Engineer: The target is a DUF3022 domain-containing protein from Paraburkholderia, possibly just one domain of it.

Target sequence: MSDIDLGQRVEEIEHALSNLFDSPKNPAVSSYDEESAFYIQVSWVVESHRDTTLDSRCVVTIRFTPAQIQRYAQTDTAKRLVIRERLCDKVREQVSAQQSAPSTSDDCATEFTVDDALLDVTDPPY

Starting minibinder: RPRYFKMFAKGPDGKLYELFFEDGNLIVVRVKSGERLIIPESEVEAYLKRYMSRRARRAIRRYLQ

Structure prediction before any mutation:
Amino acid sequence: MSDIDLGQRVEEIEHALSNLFDSPKNPAVSSYDEESAFYIQVSWVVESHRDTTLDSRCVVTIRFTPAQIQRYAQTDTAKRLVIRERLCDKVREQVSAQQSAPSTSDDCATEFTVDDALLDVTDPPY
Amino acid sequence: RPRYFKMFAKGPDGKLYELFFEDGNLIVVRVKSGERLIIPESEVEAYLKRYMSRRARRAIRRYLQ
Repeated sequence: MSDIDLGQRVEEIEHALSNLFDSPKNPAVSSYDEESAFYIQVSWVVESHRDTTLDSRCVVTIRFTPAQIQRYAQTDTAKRLVIRERLCDKVREQVSAQQSAPSTSDDCATEFTVDDALLDVTDPPY
Repeated sequence: RPRYFKMFAKGPDGKLYELFFEDGNLIVVRVKSGERLIIPESEVEAYLKRYMSRRARRAIRRYLQ
């Protein structure tokens, strides 16, 4: 069933993103869709407390078009790995940019939109 | 699809909230403080229309269908 296959493909992305952070950052990854777009959100702890309900978190939201997520899901295994690596690189850039930028407030939230070029993986020369 | 729903969204005050479902109720958590609001099933649509973005409302509507 295609919905089950799509779910597995999304889980691949979520797993890769969760592995970007060390365990003390307590990363969390979730996804949701809303008709016109599909979203994956990555959050992590930036300031720990003994009462973890007081932890400060940052969130990066990744926006896909429905066509992009379907295109990823239909791509072969080797190319999907490359796409996930590129996506992780982009998230890493966003995390670094947030850490370097002055923050005026409590909350840390950014969003980026996936470029079609990220999904354009050339065949190997062989 | 995940069996559970969770998202982060900005409220009309510009502050960050975590939205998820627990026992059929929408739980709205102010991320910074941890303060929780429990929205009963029957009030969810009205709450979202008044207090949350169209993105959050559409996402939750799709999840509930």

Analyst: Every structure and outcome here is a computed prediction, not a laboratory measurement.

Engineer: The first trial is Arg62→Gln, in the binder's second helix. What does the arginine touch?

Analyst: The starting design has no reliable placement on the target, so no contacts can be assigned. The edit scores below the start, and the placement stays uncertain.

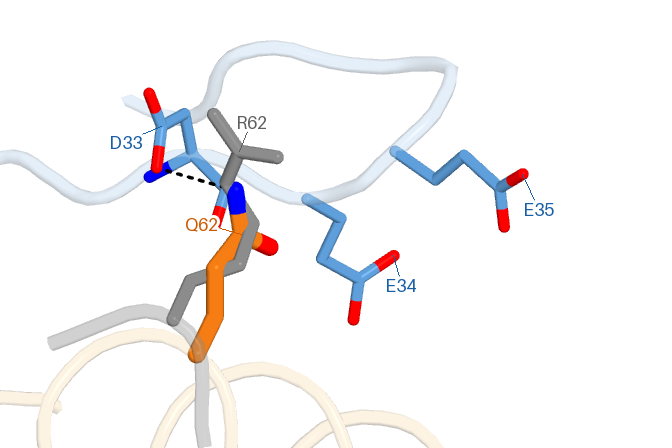
Arg62→Gln near target Asp33, Glu34 and Glu35, with the old side chain gray, the new one orange and target residues blue. Throughout, dashed lines are the polar contacts of just the one model drawn; the discussion ignores those that don't recur across predictions.

Engineer: What about Met7→Arg, in the first strand?

Analyst: Met7 likewise has no assignable partner. Putting a charge there is predicted to be harmful, with no dependable structure to show why.

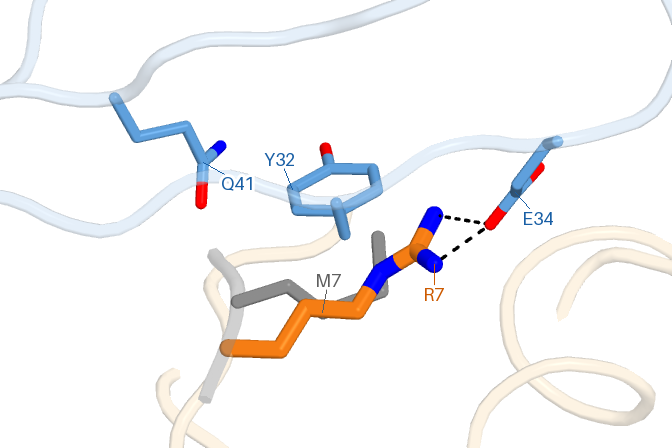
Met7→Arg near target Tyr32, Glu34 and Gln41.

Engineer: And Arg30→Ser + Ala59→Asp, in the third strand and second helix?

Analyst: The pair scores below the start. Contacts are uncertain before and after, and neither edit can be blamed alone.

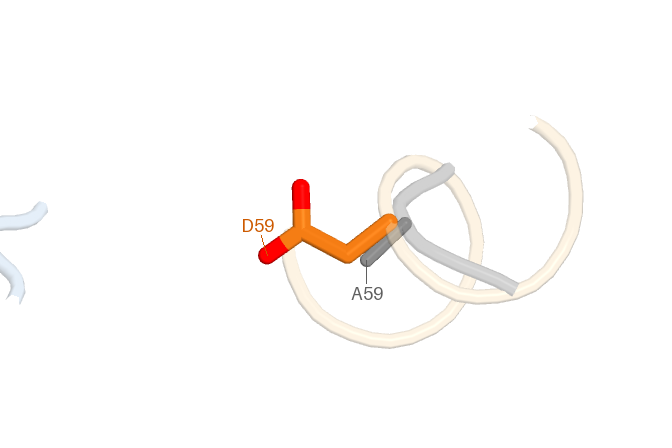
Ala59→Asp, with the old binder laid onto the new pose and no target residue close enough to draw.

Engineer: Does Arg58→Gln, also in the second helix, change anything?

Analyst: Removing that charge is predicted to be harmful. Neither version docks convincingly, so I can't point to a lost contact.

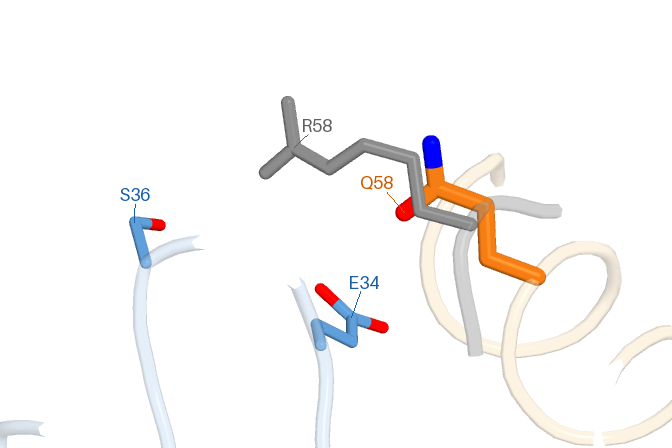
Arg58→Gln near target Glu34 and Ser36.

Engineer: How does Ala59→Asn fare?

Analyst: This larger, polar side chain scores below the alanine, again without trustworthy contacts for either.

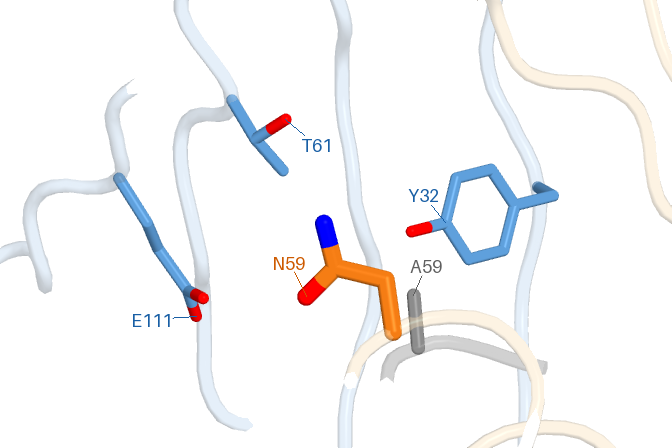
Ala59→Asn near target Tyr32, Thr61 and Glu111, with the old binder laid onto the new pose.

Engineer: Take Met7→Asn + Gly34→Pro, in the first and fourth strands.

Analyst: Together they are predicted to be harmful, and the binder remains unplaced. Proline often disrupts strands because it lacks a backbone NH, but the two effects can't be separated.

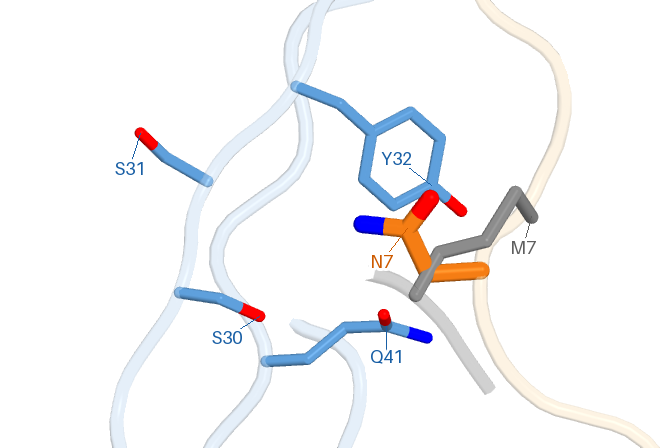
Met7→Asn near target Ser30, Ser31, Tyr32 and Gln41.

Engineer: What happens with Phe8→Asp, in the first strand?

Analyst: Phe8 has no established contacts. Trading its ring for a small acid scores below the start, which remains the best design so far. The docking is too uncertain to explain it.

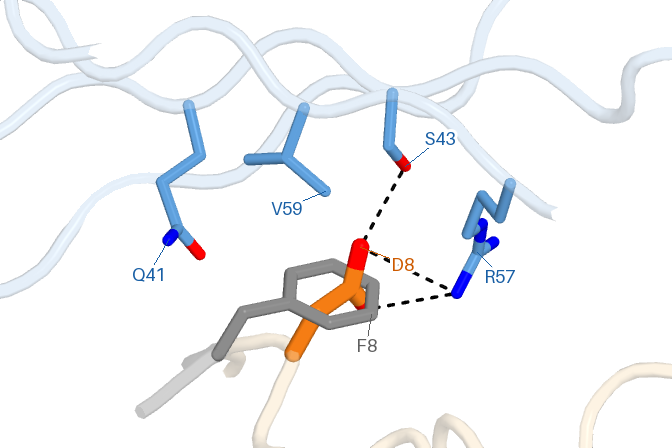
Phe8→Asp near target Gln41, Ser43, Arg57 and Val59.

Engineer: And Lys6→His + Phe8→Trp, two unplaced residues on that same strand?

Analyst: The pair is predicted to be helpful and is carried forward. The binder now has a credible position. His6 packs against target Ser30 and hydrogen-bonds to it. Trp8 lies against target Ala28, Gln41, Ser43 and Val59, with a backbone hydrogen bond to Gln41. Its broad ring probably suits this patch of sheet, though the credit belongs to both edits jointly.

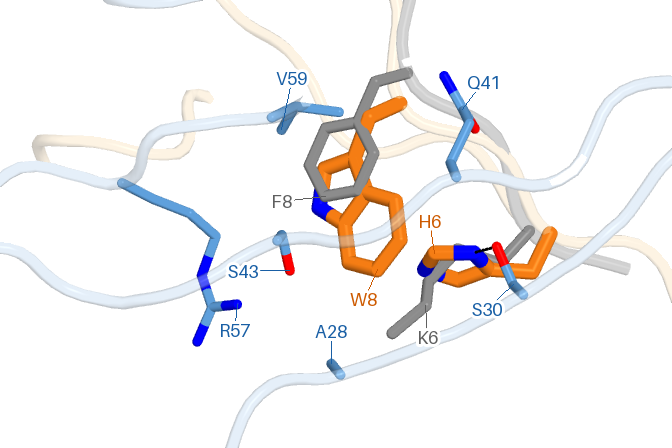
Lys6→His + Phe8→Trp near target Ala28, Ser30, Gln41, Ser43, Arg57 and Val59.

Engineer: Now Met7→Ile, between those two. What is the methionine doing?

Analyst: It rests on target Tyr32. The edit scores far below the best design so far, and the docking becomes unreliable. Arginine also fared poorly here, as did asparagine in a pair, so methionine's flexible, unbranched, nonpolar chain may fit particularly well.

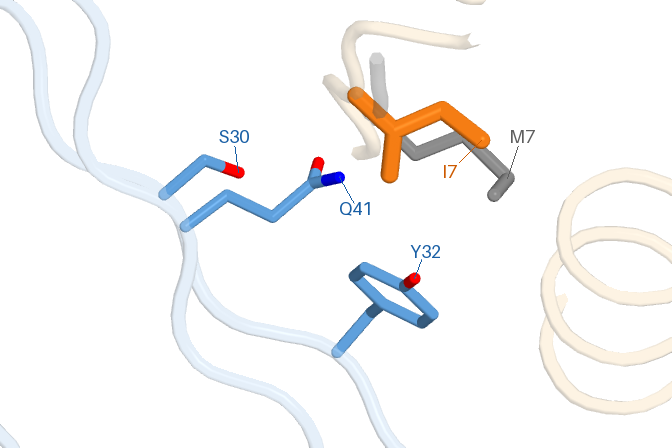
Met7→Ile near target Ser30, Tyr32 and Gln41.

Engineer: What about Arg55→Tyr, in the second helix?

Analyst: Arg55 packs against target Tyr32 and Tyr39, hydrogen-bonds to Tyr39 and forms a salt bridge with target Glu111, despite the like charge of target Arg63 nearby. Tyrosine is predicted to be very harmful. The binder loses its defined position, plausibly because a neutral ring can't replace that network.

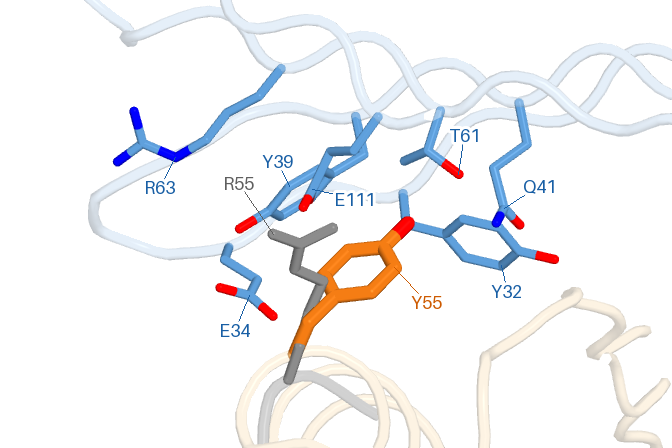
Arg55→Tyr near target Tyr32, Tyr39, Arg63 and Glu111.

Engineer: And Arg62→Ile?

Analyst: Arg62 now lies against target Asp33 and Glu34, with a salt bridge to Asp33. Isoleucine scores above it and is kept. Ile62 packs against both residues and target Glu35. Elsewhere, binder Arg30 gains a salt bridge to target Asp106 and Arg55 reaches Glu34, while Leu16 loses a backbone hydrogen bond to target Asp107 and binder Lys32 stops packing on target Leu54. Nonpolar packing may matter more here than an exposed charge pair, but those shifts blur the cause.

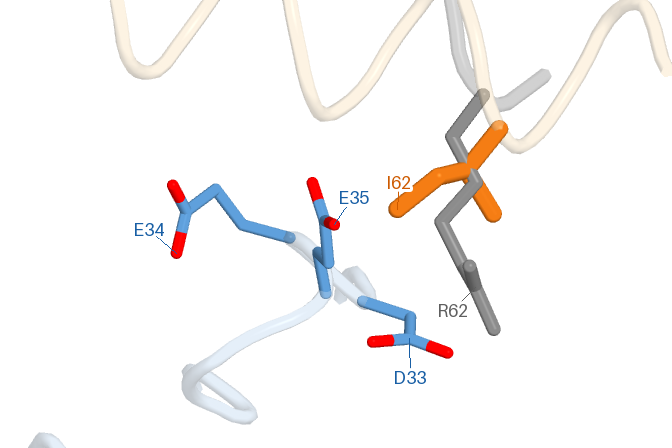
Arg62→Ile near target Asp33, Glu34 and Glu35.

Engineer: What does Ser33→Gly do, in a binder loop?

Analyst: The serine makes no consistent contact with the target. Glycine is predicted to be helpful and joins the design. Its backbone hydrogen-bonds to the backbone of target Thr53, and binder Lys32 packs on Leu54 again, although Arg30's salt bridge disappears. Glycine allows backbone angles that other residues resist, which may let the loop settle closer.

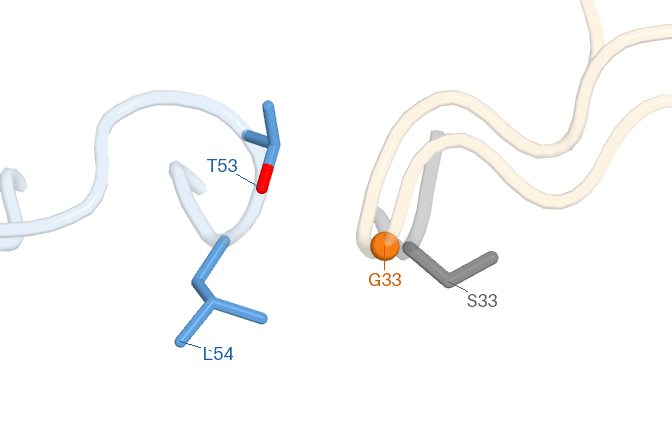
Ser33→Gly near target Thr53 and Leu54.

Engineer: How about Arg55→Gln?

Analyst: The arginine is packing against target Tyr32, Glu34 and Tyr39, with its bonds to Tyr39 and Glu111 intact. Glutamine scores far below it. Gln55 still touches both tyrosines and hydrogen-bonds to Tyr32, but the salt bridge, the Tyr39 hydrogen bond and the Glu34 contact vanish. With the tyrosine result, that suggests the site needs reach and positive charge.

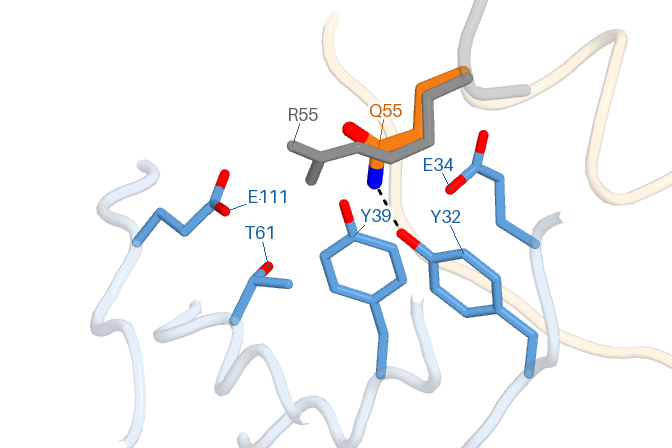
Arg55→Gln near target Tyr32, Glu34, Tyr39 and Glu111.

Engineer: Consider Trp8→Ser + Arg55→Tyr.

Analyst: Trp8 covers target Ala28, Gln41, Ser43 and Val59, and Arg55 holds the same network. Replacing both is predicted to be very harmful, leaving no reliable docking. Tyr55 alone did that to an earlier design, so the serine's share is unknown.

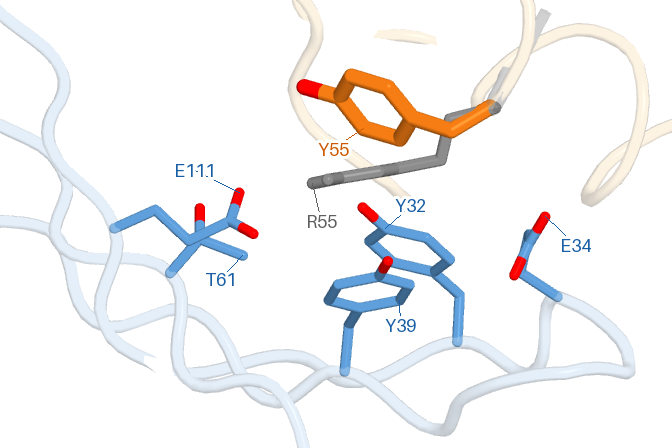
Arg55→Tyr near target Tyr32, Glu34, Tyr39 and Glu111, with the variant laid onto the earlier design's pose.

Engineer: And Met52→Phe, in a binder loop?

Analyst: Met52 has no lasting contact with the target. The edit scores above the best design so far and is carried forward. Phe52 has none either, so the contacts don't explain the gain.

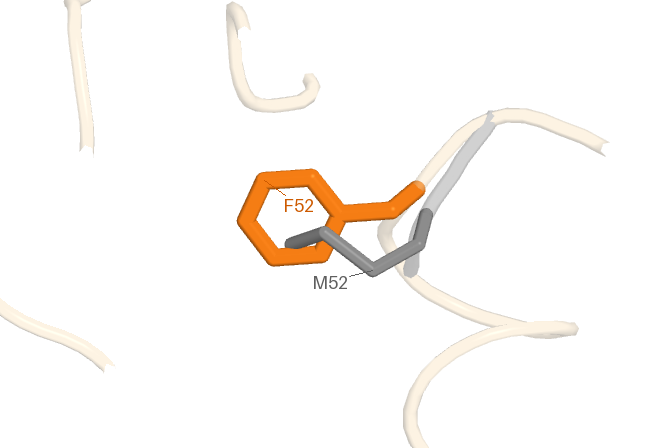
Met52→Phe, with no target residue close enough to draw.

Engineer: With Phe52 in place, how does Arg55→Tyr do?

Analyst: Arg55 still engages target Tyr32, Glu34, Tyr39 and Glu111. The edit scores far below the best design so far, and the placement is again uncertain. The dependence on arginine's charge and hydrogen bonding appears to persist.

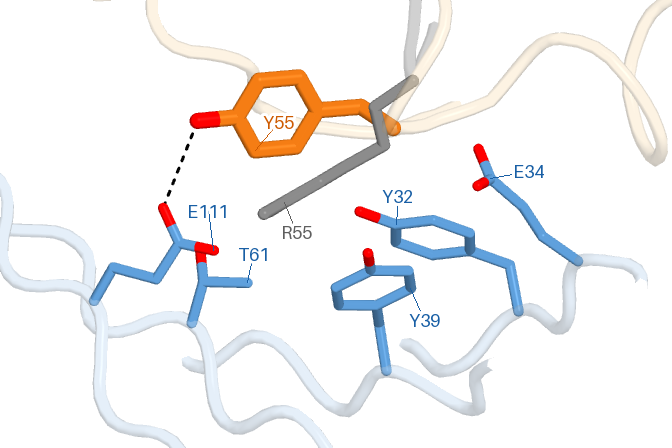
Arg55→Tyr near target Tyr32, Glu34, Tyr39 and Glu111.

Engineer: What about Lys32→Arg, in the binder loop beside Gly33?

Analyst: Lys32 packs on target Leu54 and hydrogen-bonds to its backbone. Arginine is predicted to be harmless but no real gain, so lysine stays. Arg32 keeps that hydrogen bond, adds one to target Ser105's backbone and forms a salt bridge with Asp106, while packing on Ser105 instead of Leu54. The gains and the loss may simply cancel.

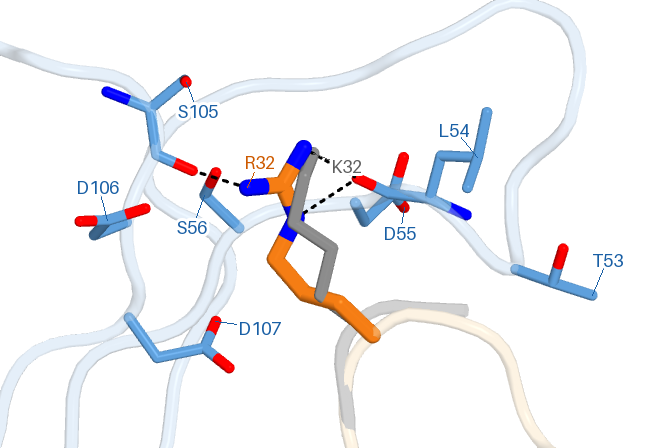
Lys32→Arg near target Leu54, Ser105 and Asp106.

Engineer: Which design comes out best overall?

Analyst: The one carrying Lys6→His + Phe8→Trp + Ser33→Gly + Met52→Phe + Arg62→Ile. It scores far above the start, with a confidently predicted interface.

Final sequence: RPRYFHMWAKGPDGKLYELFFEDGNLIVVRVKGGERLIIPESEVEAYLKRYFSRRARRAIRIYLQ

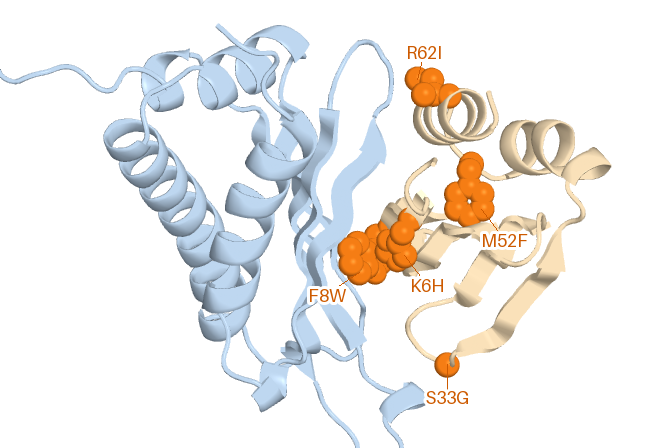
The whole final complex, with the target pale blue, the binder pale orange and side chains that differ from the start as orange spheres.

Engineer: So what does this target want from a binder?

Analyst: The predictions favor a binder strand lying against the target's sheet, with histidine at binder position 6 bonding to Ser30 and tryptophan at 8 covering Ala28, Gln41, Ser43 and Val59, two choices supported as a pair. Target Tyr32 is a hub, touched by binder Phe5, Met7, Arg55 and Ala59.

On the helix, they favor arginine at 55 to reach target Tyr39 and Glu111, and nonpolar isoleucine at 62 against Glu34 and Glu35, which also form salt bridges with binder Arg58. In the loops, they favor glycine at 33 for backbone contact with target Thr53, lysine or arginine at 32 beside Leu54, and, for unclear reasons, phenylalanine at 52. Binder Lys15, Leu16 and Val31 add contacts with target Asp106, Val59, Asp107 and Arg57, though their importance is untested.

The predictions argue most strongly against tyrosine or glutamine at binder position 55 and isoleucine at 7. More tentatively, since those designs never dock reliably, they disfavor arginine at 7, aspartate at 8, asparagine at 59 and glutamine at 58 or 62.